The surface covered by the binder is an exposed strand edge, with its neighbouring strands and loops, on a CarD-like/TRCF RNAP-interacting domain-containing protein from unclassified Lachnospiraceae. The binder is a minibinder of 86 residues. Every structure and every effect on binding described here is computed, and none comes from a laboratory measurement.

Target sequence: MFQKKDIIYSETIGVCVVDDIVKLADNKKDTYQYYLLRSVAERKKKAYIPVENHTVQLRRLMTLQEAVAVQKEPDYEKKDTLVKGEVQYVIENSKNGERLTENNKMIVQNS

Starting binder: GEIYINLEKELSEEEFKKLYEKLKKLYKENPKAKRIYINLEKKFSKKNIDELYKVHEEAAKEVGKEEMELIVILDGLPYIEVKENQ

Predicted starting complex, target first:
């Protein structure tokens, strides 16, 4: 279960923030918990997704190492726009992004 | 009051044009509404969801209600009824 302020990936809106977790009621007084998700790239884009039994795939972001590997794939430019946005987000927002990328290049060149 | 719309399936280009006209009417007729919820009974493609936001923004701009916030409810759970603003 994700928490408020978590940054996650949704297959329909990409990298998003869990702005809130709310209880929404239908007209039969049944309540359901929902994540209120807001796109990082398009801040006006918001979605409610059920906490349980959601068919929209939600997951944590890929690691920096995974993002770098995906970016090096031959067909990267043909990848899903939301996945490319995730890769770009992870690389730009990693505390170790420049160091890890430079270390990989230096290790390969020095070996 | 807030506005609630349910969509059972993805929309064609023609259906988006009809939605645009319907949204303009709803936004004009509900001057106190600040939020619209669109419930999707099943998963829509990114292209269709992007078009929902675009049609919403264009309709809201056309009638001078750019403050109207669209929230999409994904995954086809029961309708979420919201209170009318009183």
């Amino acid at each position: 279960m994700f928490q408020k302020k978590d940054i996650i990936y949704s297959e329909t809106i990409g990298v998003c923030v869990v702005d809130d977790i709310v209880k929404l009621a239908d007209n039969k007084k049944d309540t359901y918990q929902y994540y209120l998700l807001r796109s990082v790239a398009e801040r006006k884009k918001k979605a409610y997704i059920p906490v349980e039994n959601h068919t929209v795939q939600l997951r944590r972001l890929m690691t920096l190492q995974e993002a770098v590997a995906v970016q090096k794939e031959p067909d990267y430019e043909k990848k899903d726009t939301l996945v490319k946005g995730e890769v770009q987000y992870v690389i730009e927002n990693s505390k170790n992004g420049e160091r890890l990328t430079e270390n990989n290049k230096m290790i390969v060149q020095n070996s | 009051g807030e506005i609630y719309i349910n969509l059972e399936k993805e929309l064609s280009e023609e259906e988006f044009k009809k939605l645009y006209e319907k949204l303009k009417k709803l936004y004009k007729e509900n001057p106190k509404a600040k939020r619209i919820y669109i419930n999707l009974e099943k998963k829509f493609s990114k292209k269709n969801i992007d078009e929902l936001y675009k049609v919403h923004e264009e309709a809201a701009k056309e009638v001078g209600k750019e403050e109207m916030e669209l929230i999409v409810i994904l995954d086809g759970l029961p309708y979420i009824e919201v209170k009318e603003n009183q």

The binder's third strand pairs with the target's edge, its V72 and L74 making backbone hydrogen bonds to the stretch from target K46 to Y48. Its second helix lies against target T12 and K45, and the loop after the third strand reaches target L24 and Y34. Each mutant is built from and compared with the reference, meaning the best design so far, initially the starting binder.

The first mutant combines P78A and I80V in that loop, and predicted binding stays level. Neither proline nor alanine at 78 keeps hold of the target. I80 rests against target L24 and Y34, whereas the shorter valine only grazes A25 and Y34. Neither change is kept.

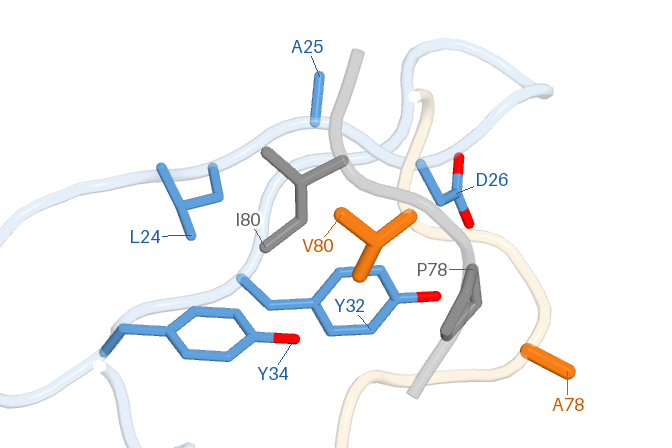
Binder changes P78A and I80V near target L24, A25, D26, Y32 and Y34, with old side chains gray, new ones orange and target residues blue. Dashes in these pictures mark polar contacts in a single prediction; the description keeps to bonds found in a majority of the models.

P78I alone is predicted to diminish binding and is dropped. Isoleucine makes no lasting target contact either, so contacts do not explain the result. A branched side chain may restrict the loop in a way that alanine does not.

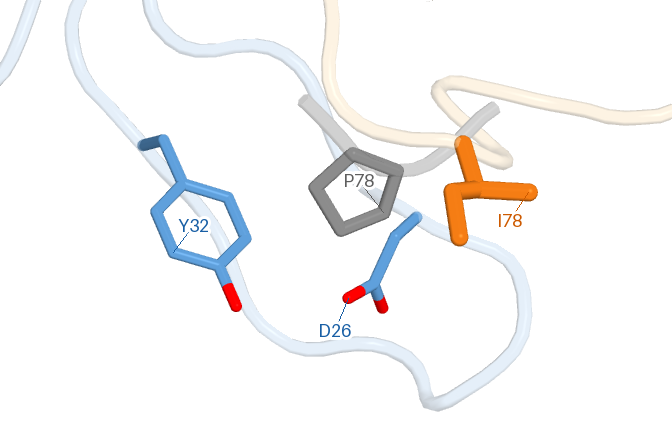
Binder change P78I, with target D26 and Y32.

At the next loop position, Y79N is predicted to boost binding and becomes the reference. The tyrosine only brushes target D26, and the asparagine similarly brushes A25 and N27. Nearby, binder L77 gains packing against target D26, and binder D75 trades a hydrogen bond to the target V56 backbone for one from its own backbone to target Y34. The benefit may therefore come from how the whole loop settles.

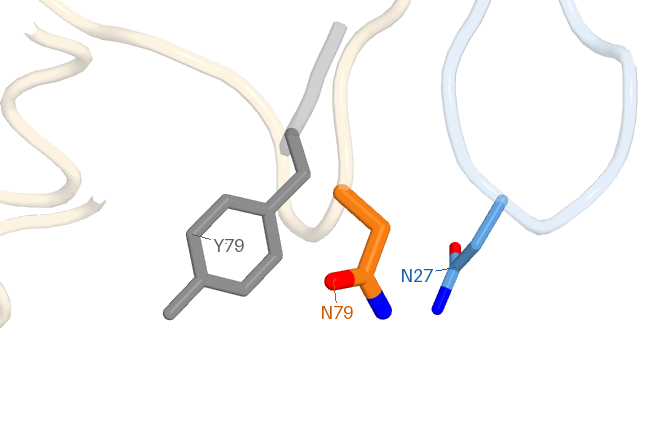
Binder change Y79N beside target N27.

For I71A, in the third strand, the prediction is diminished binding, so isoleucine stays. I71 spreads across target L36, K46, A47 and Y48, while alanine reaches only Y48. Binder E69 also loses its packing against target K46. A methyl group seems too small to cover this patch.

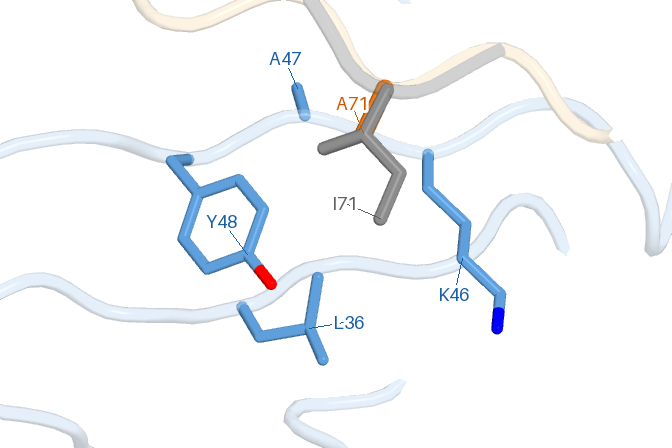
Binder change I71A, facing target L36, K46, A47 and Y48.

I73W, on the same face of the strand, is predicted to diminish binding sharply and is discarded. The isoleucine lies against target Y48, but with tryptophan the binder cannot be placed reliably. There is probably too little room for a double ring beside the paired strands.

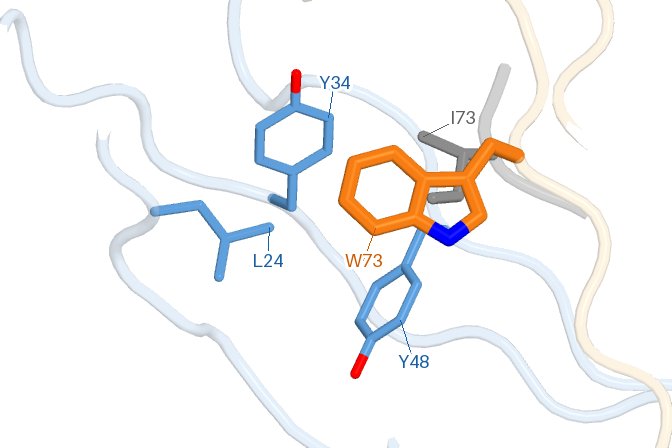
Binder change I73W, with target L24, Y34 and Y48.

Pairing the loop changes K43M and E81D leaves predicted binding about the same, and the reference stands. Methionine leans on target V56 where lysine leans on T55. Position 81 keeps its backbone hydrogen bond with target A25, which needs no particular side chain. Binder D75 reverses its earlier hydrogen bond trade and binder V82 loses contact with target Y48, without evident net cost.

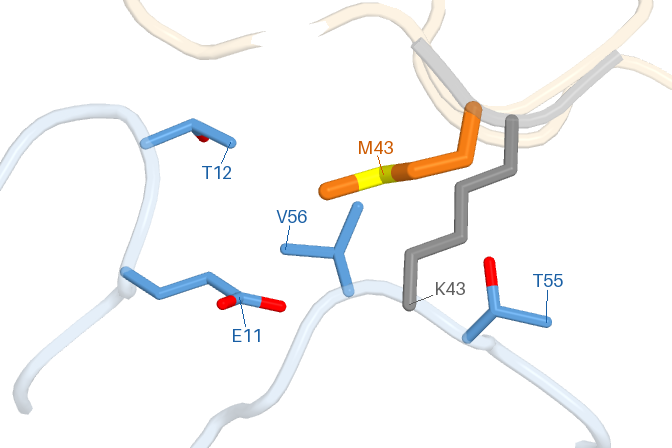
Binder change K43M among target E11, T12, T55 and V56.

D50S in the second helix and L74D in the third strand are together predicted to boost binding, and both are carried forward. Serine gives up the salt bridge to target K45 and hardly reaches it. At 74, aspartate preserves the backbone pairing with target Y48 and the contact with V56, while exchanging packing on target I49 for a hydrogen bond to T12. Binder I80 also gains contact with target D26. A polar partner for the threonine hydroxyl is a plausible benefit, although neither change is tested alone.

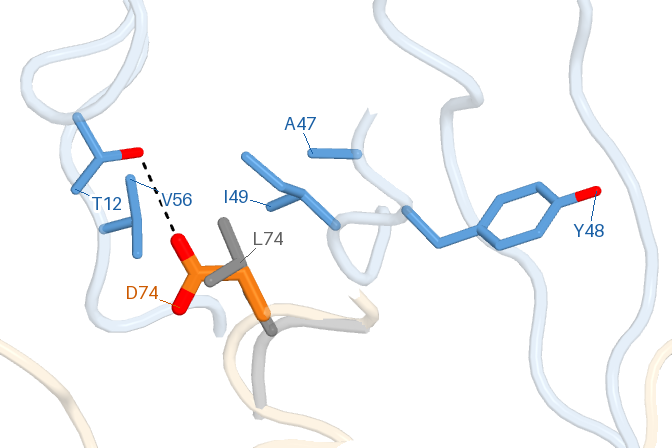
Binder change L74D, with target T12, A47, Y48, I49 and V56.

I71V is expected to diminish binding and is not adopted. Valine still meets target K46, A47 and Y48 but, like alanine, falls short of L36. Among other shifts, binder K43 loses a salt bridge to target E11, and binder D74 its hydrogen bond to target T12. The full reach of isoleucine appears to matter.

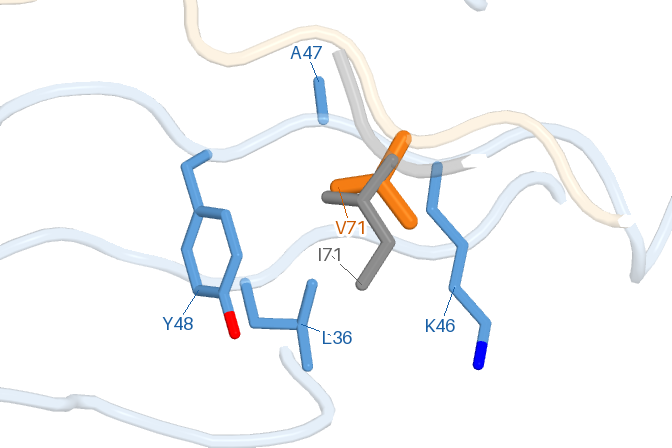
Binder change I71V against target L36, K46, A47 and Y48.

With V72I, predicted binding is essentially unchanged, and valine remains. Both residues bond through the backbone to target K46 and Y48, which may explain why the extra carbon matters little. Binder D75 leaves target T55 for a hydrogen bond to Y34, and binder K46 gains contact with target T12.

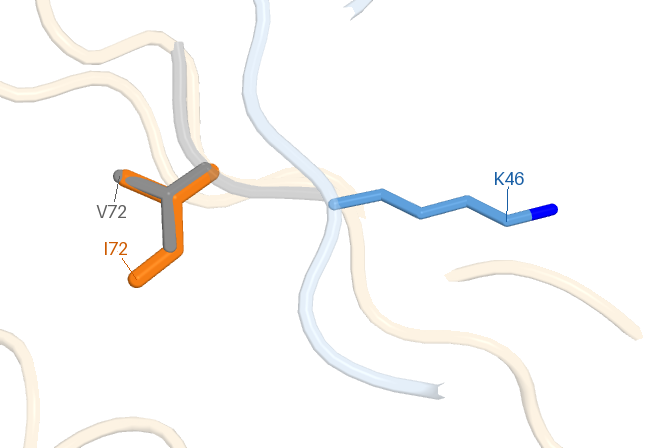
Binder change V72I next to target K46.

The mutant carrying I71L and E81Q is predicted to diminish binding greatly and is set aside. Leucine retains target K46 and Y48 but loses L36 and A47, while glutamine keeps the backbone bond to target A25. The lost packing suggests that leucine's different branching fits poorly, though a contribution from E81Q cannot be excluded.

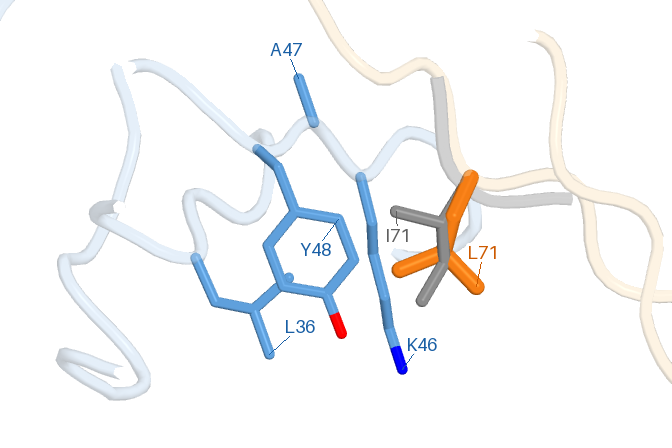
Binder change I71L, with target L36, K46, A47 and Y48.

K47E in the second helix, combined with E81K, brings a predicted boost in binding and gives the new reference. Position 47 has no persistent target contact before or after, and 81 holds the same backbone bond to target A25. The gains lie elsewhere: binder K46 settles against target T12 and L82, and binder D74 against target I49. The charge reversals may adjust how the binder sits, but their own contacts do not explain the outcome or say which matters.

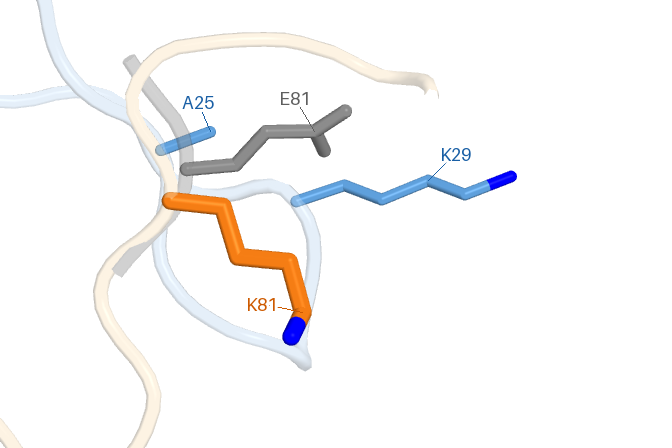
Binder change E81K near target A25 and K29.

E57S, further along the helix, is predicted to diminish binding severely, so glutamate is retained. E57 only skims target K44, yet the mutant has no dependable bound arrangement. So light a contact hardly accounts for this. Attraction to the nearby target lysines, or glutamate's greater tendency to form helix, could be involved.

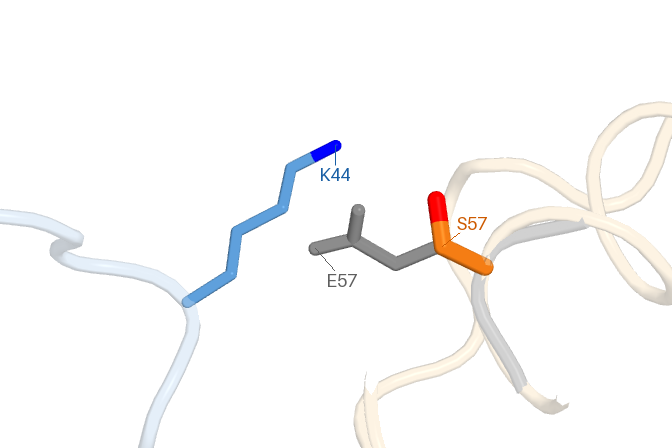
Binder change E57S, overlaid on the reference pose, beside target K44.

Y53F makes no appreciable difference to predicted binding and is not kept. The ring still lies along target K45, but removing the hydroxyl removes the hydrogen bond to the target K46 backbone. Binder S50 gains a hydrogen bond to target K45, so the hydroxyl seems either dispensable or compensated for.

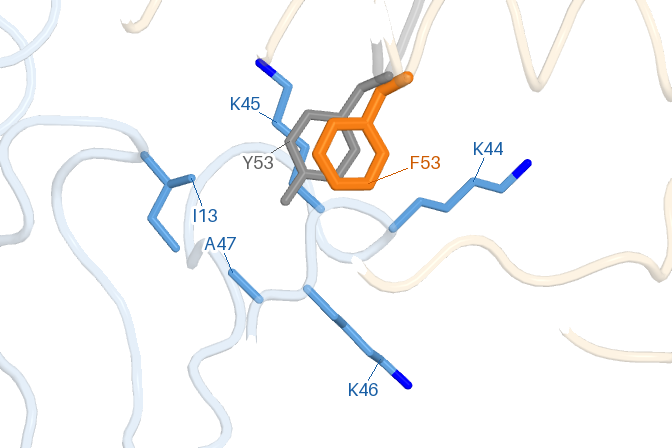
Binder change Y53F, with target I13, K44, K45, K46 and A47.

When Y53F is joined by the loop change L77E, predicted binding is strongly diminished, and the reference holds. Binder L77 normally rests on target Y32 and binder Y53 on target K45, but this mutant finds no trustworthy position on the target. Since Y53F alone is tolerated, L77E is implicated, at least in this pairing. A carboxylate is probably a poor substitute for leucine against an aromatic ring.

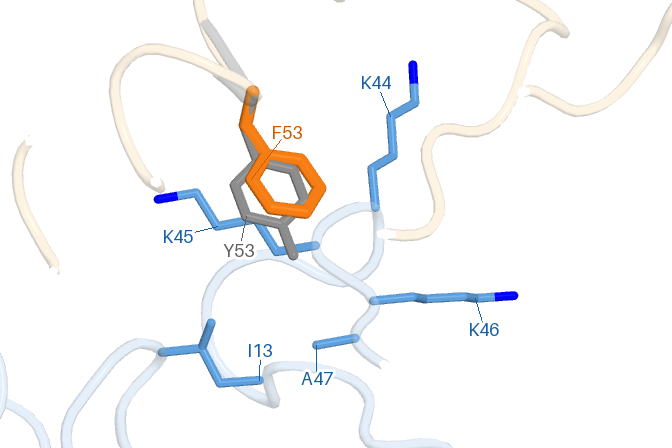
Binder change Y53F, overlaid on the reference pose, near target I13 and K44 to A47.

Combining S50D with V72I leaves modelled binding where it is, and neither is adopted. Aspartate restores the salt bridge to target K45, and isoleucine maintains the backbone pairing with target K46 and Y48. The bridge thus seems to add little, which hints that L74D matters more than D50S in their earlier joint gain.

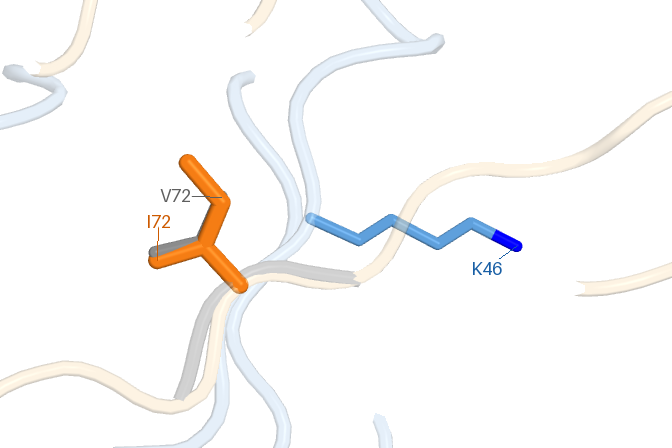
Binder change V72I, with target K46.

Y53Q together with the loop change V82M is predicted to diminish binding substantially, and both are rejected. Glutamine still touches target K45 but loses the hydrogen bond to the K46 backbone, while methionine keeps target L24 and loses Y48. Phenylalanine gives up that same hydrogen bond without penalty, so the missing ring or the altered packing at 82 is the likelier cause, and this mutant cannot separate them.

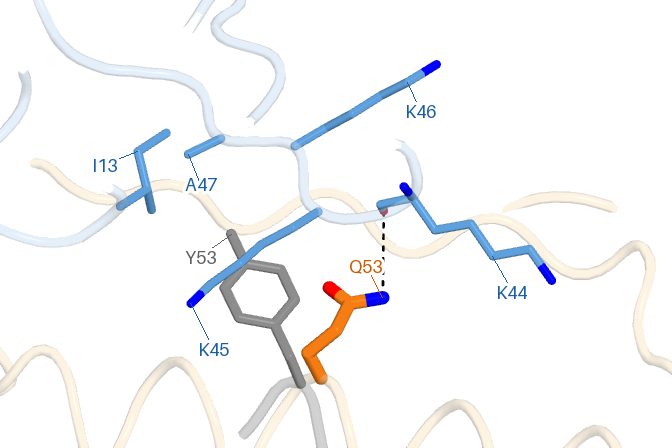
Binder change Y53Q beside target I13, K44, K45, K46 and A47.

The best design overall carries K47E, D50S, L74D, Y79N and E81K, which together are predicted to boost binding greatly over the start.

Final binder: GEIYINLEKELSEEEFKKLYEKLKKLYKENPKAKRIYINLEKKFSKENISELYKVHEEAAKEVGKEEMELIVIDDGLPNIKVKENQ

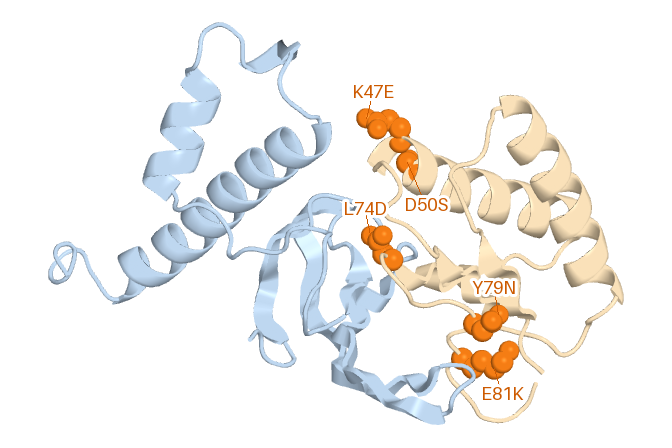
The whole final complex, with the target pale blue, the binder pale orange and side chains that differ from the start as orange spheres.

The predictions favor a binder that pairs a strand with target K46 to Y48 through the backbone at positions 72 and 74. Valine or isoleucine serves at 72, and aspartate at 74 offers a hydrogen bond to target T12. Isoleucine is preferred at 71, where it reaches target L36, and fits at 73 against target Y34 and Y48. In the following loop, the favored design has asparagine at 79, a backbone bond from 81 to target A25, and nonpolar side chains at 77, 80 and 82 to cover target Y32, L24 and Y48. On the helix, the predictions support an aromatic ring at 53 and glutamate at 57, with a salt bridge from 50 optional. Binder E47 and K81 are supported only as a pair. The changes to avoid are a shorter side chain at 71 and probably leucine there, tryptophan at 73, an acidic residue at 77, isoleucine at 78 and serine at 57.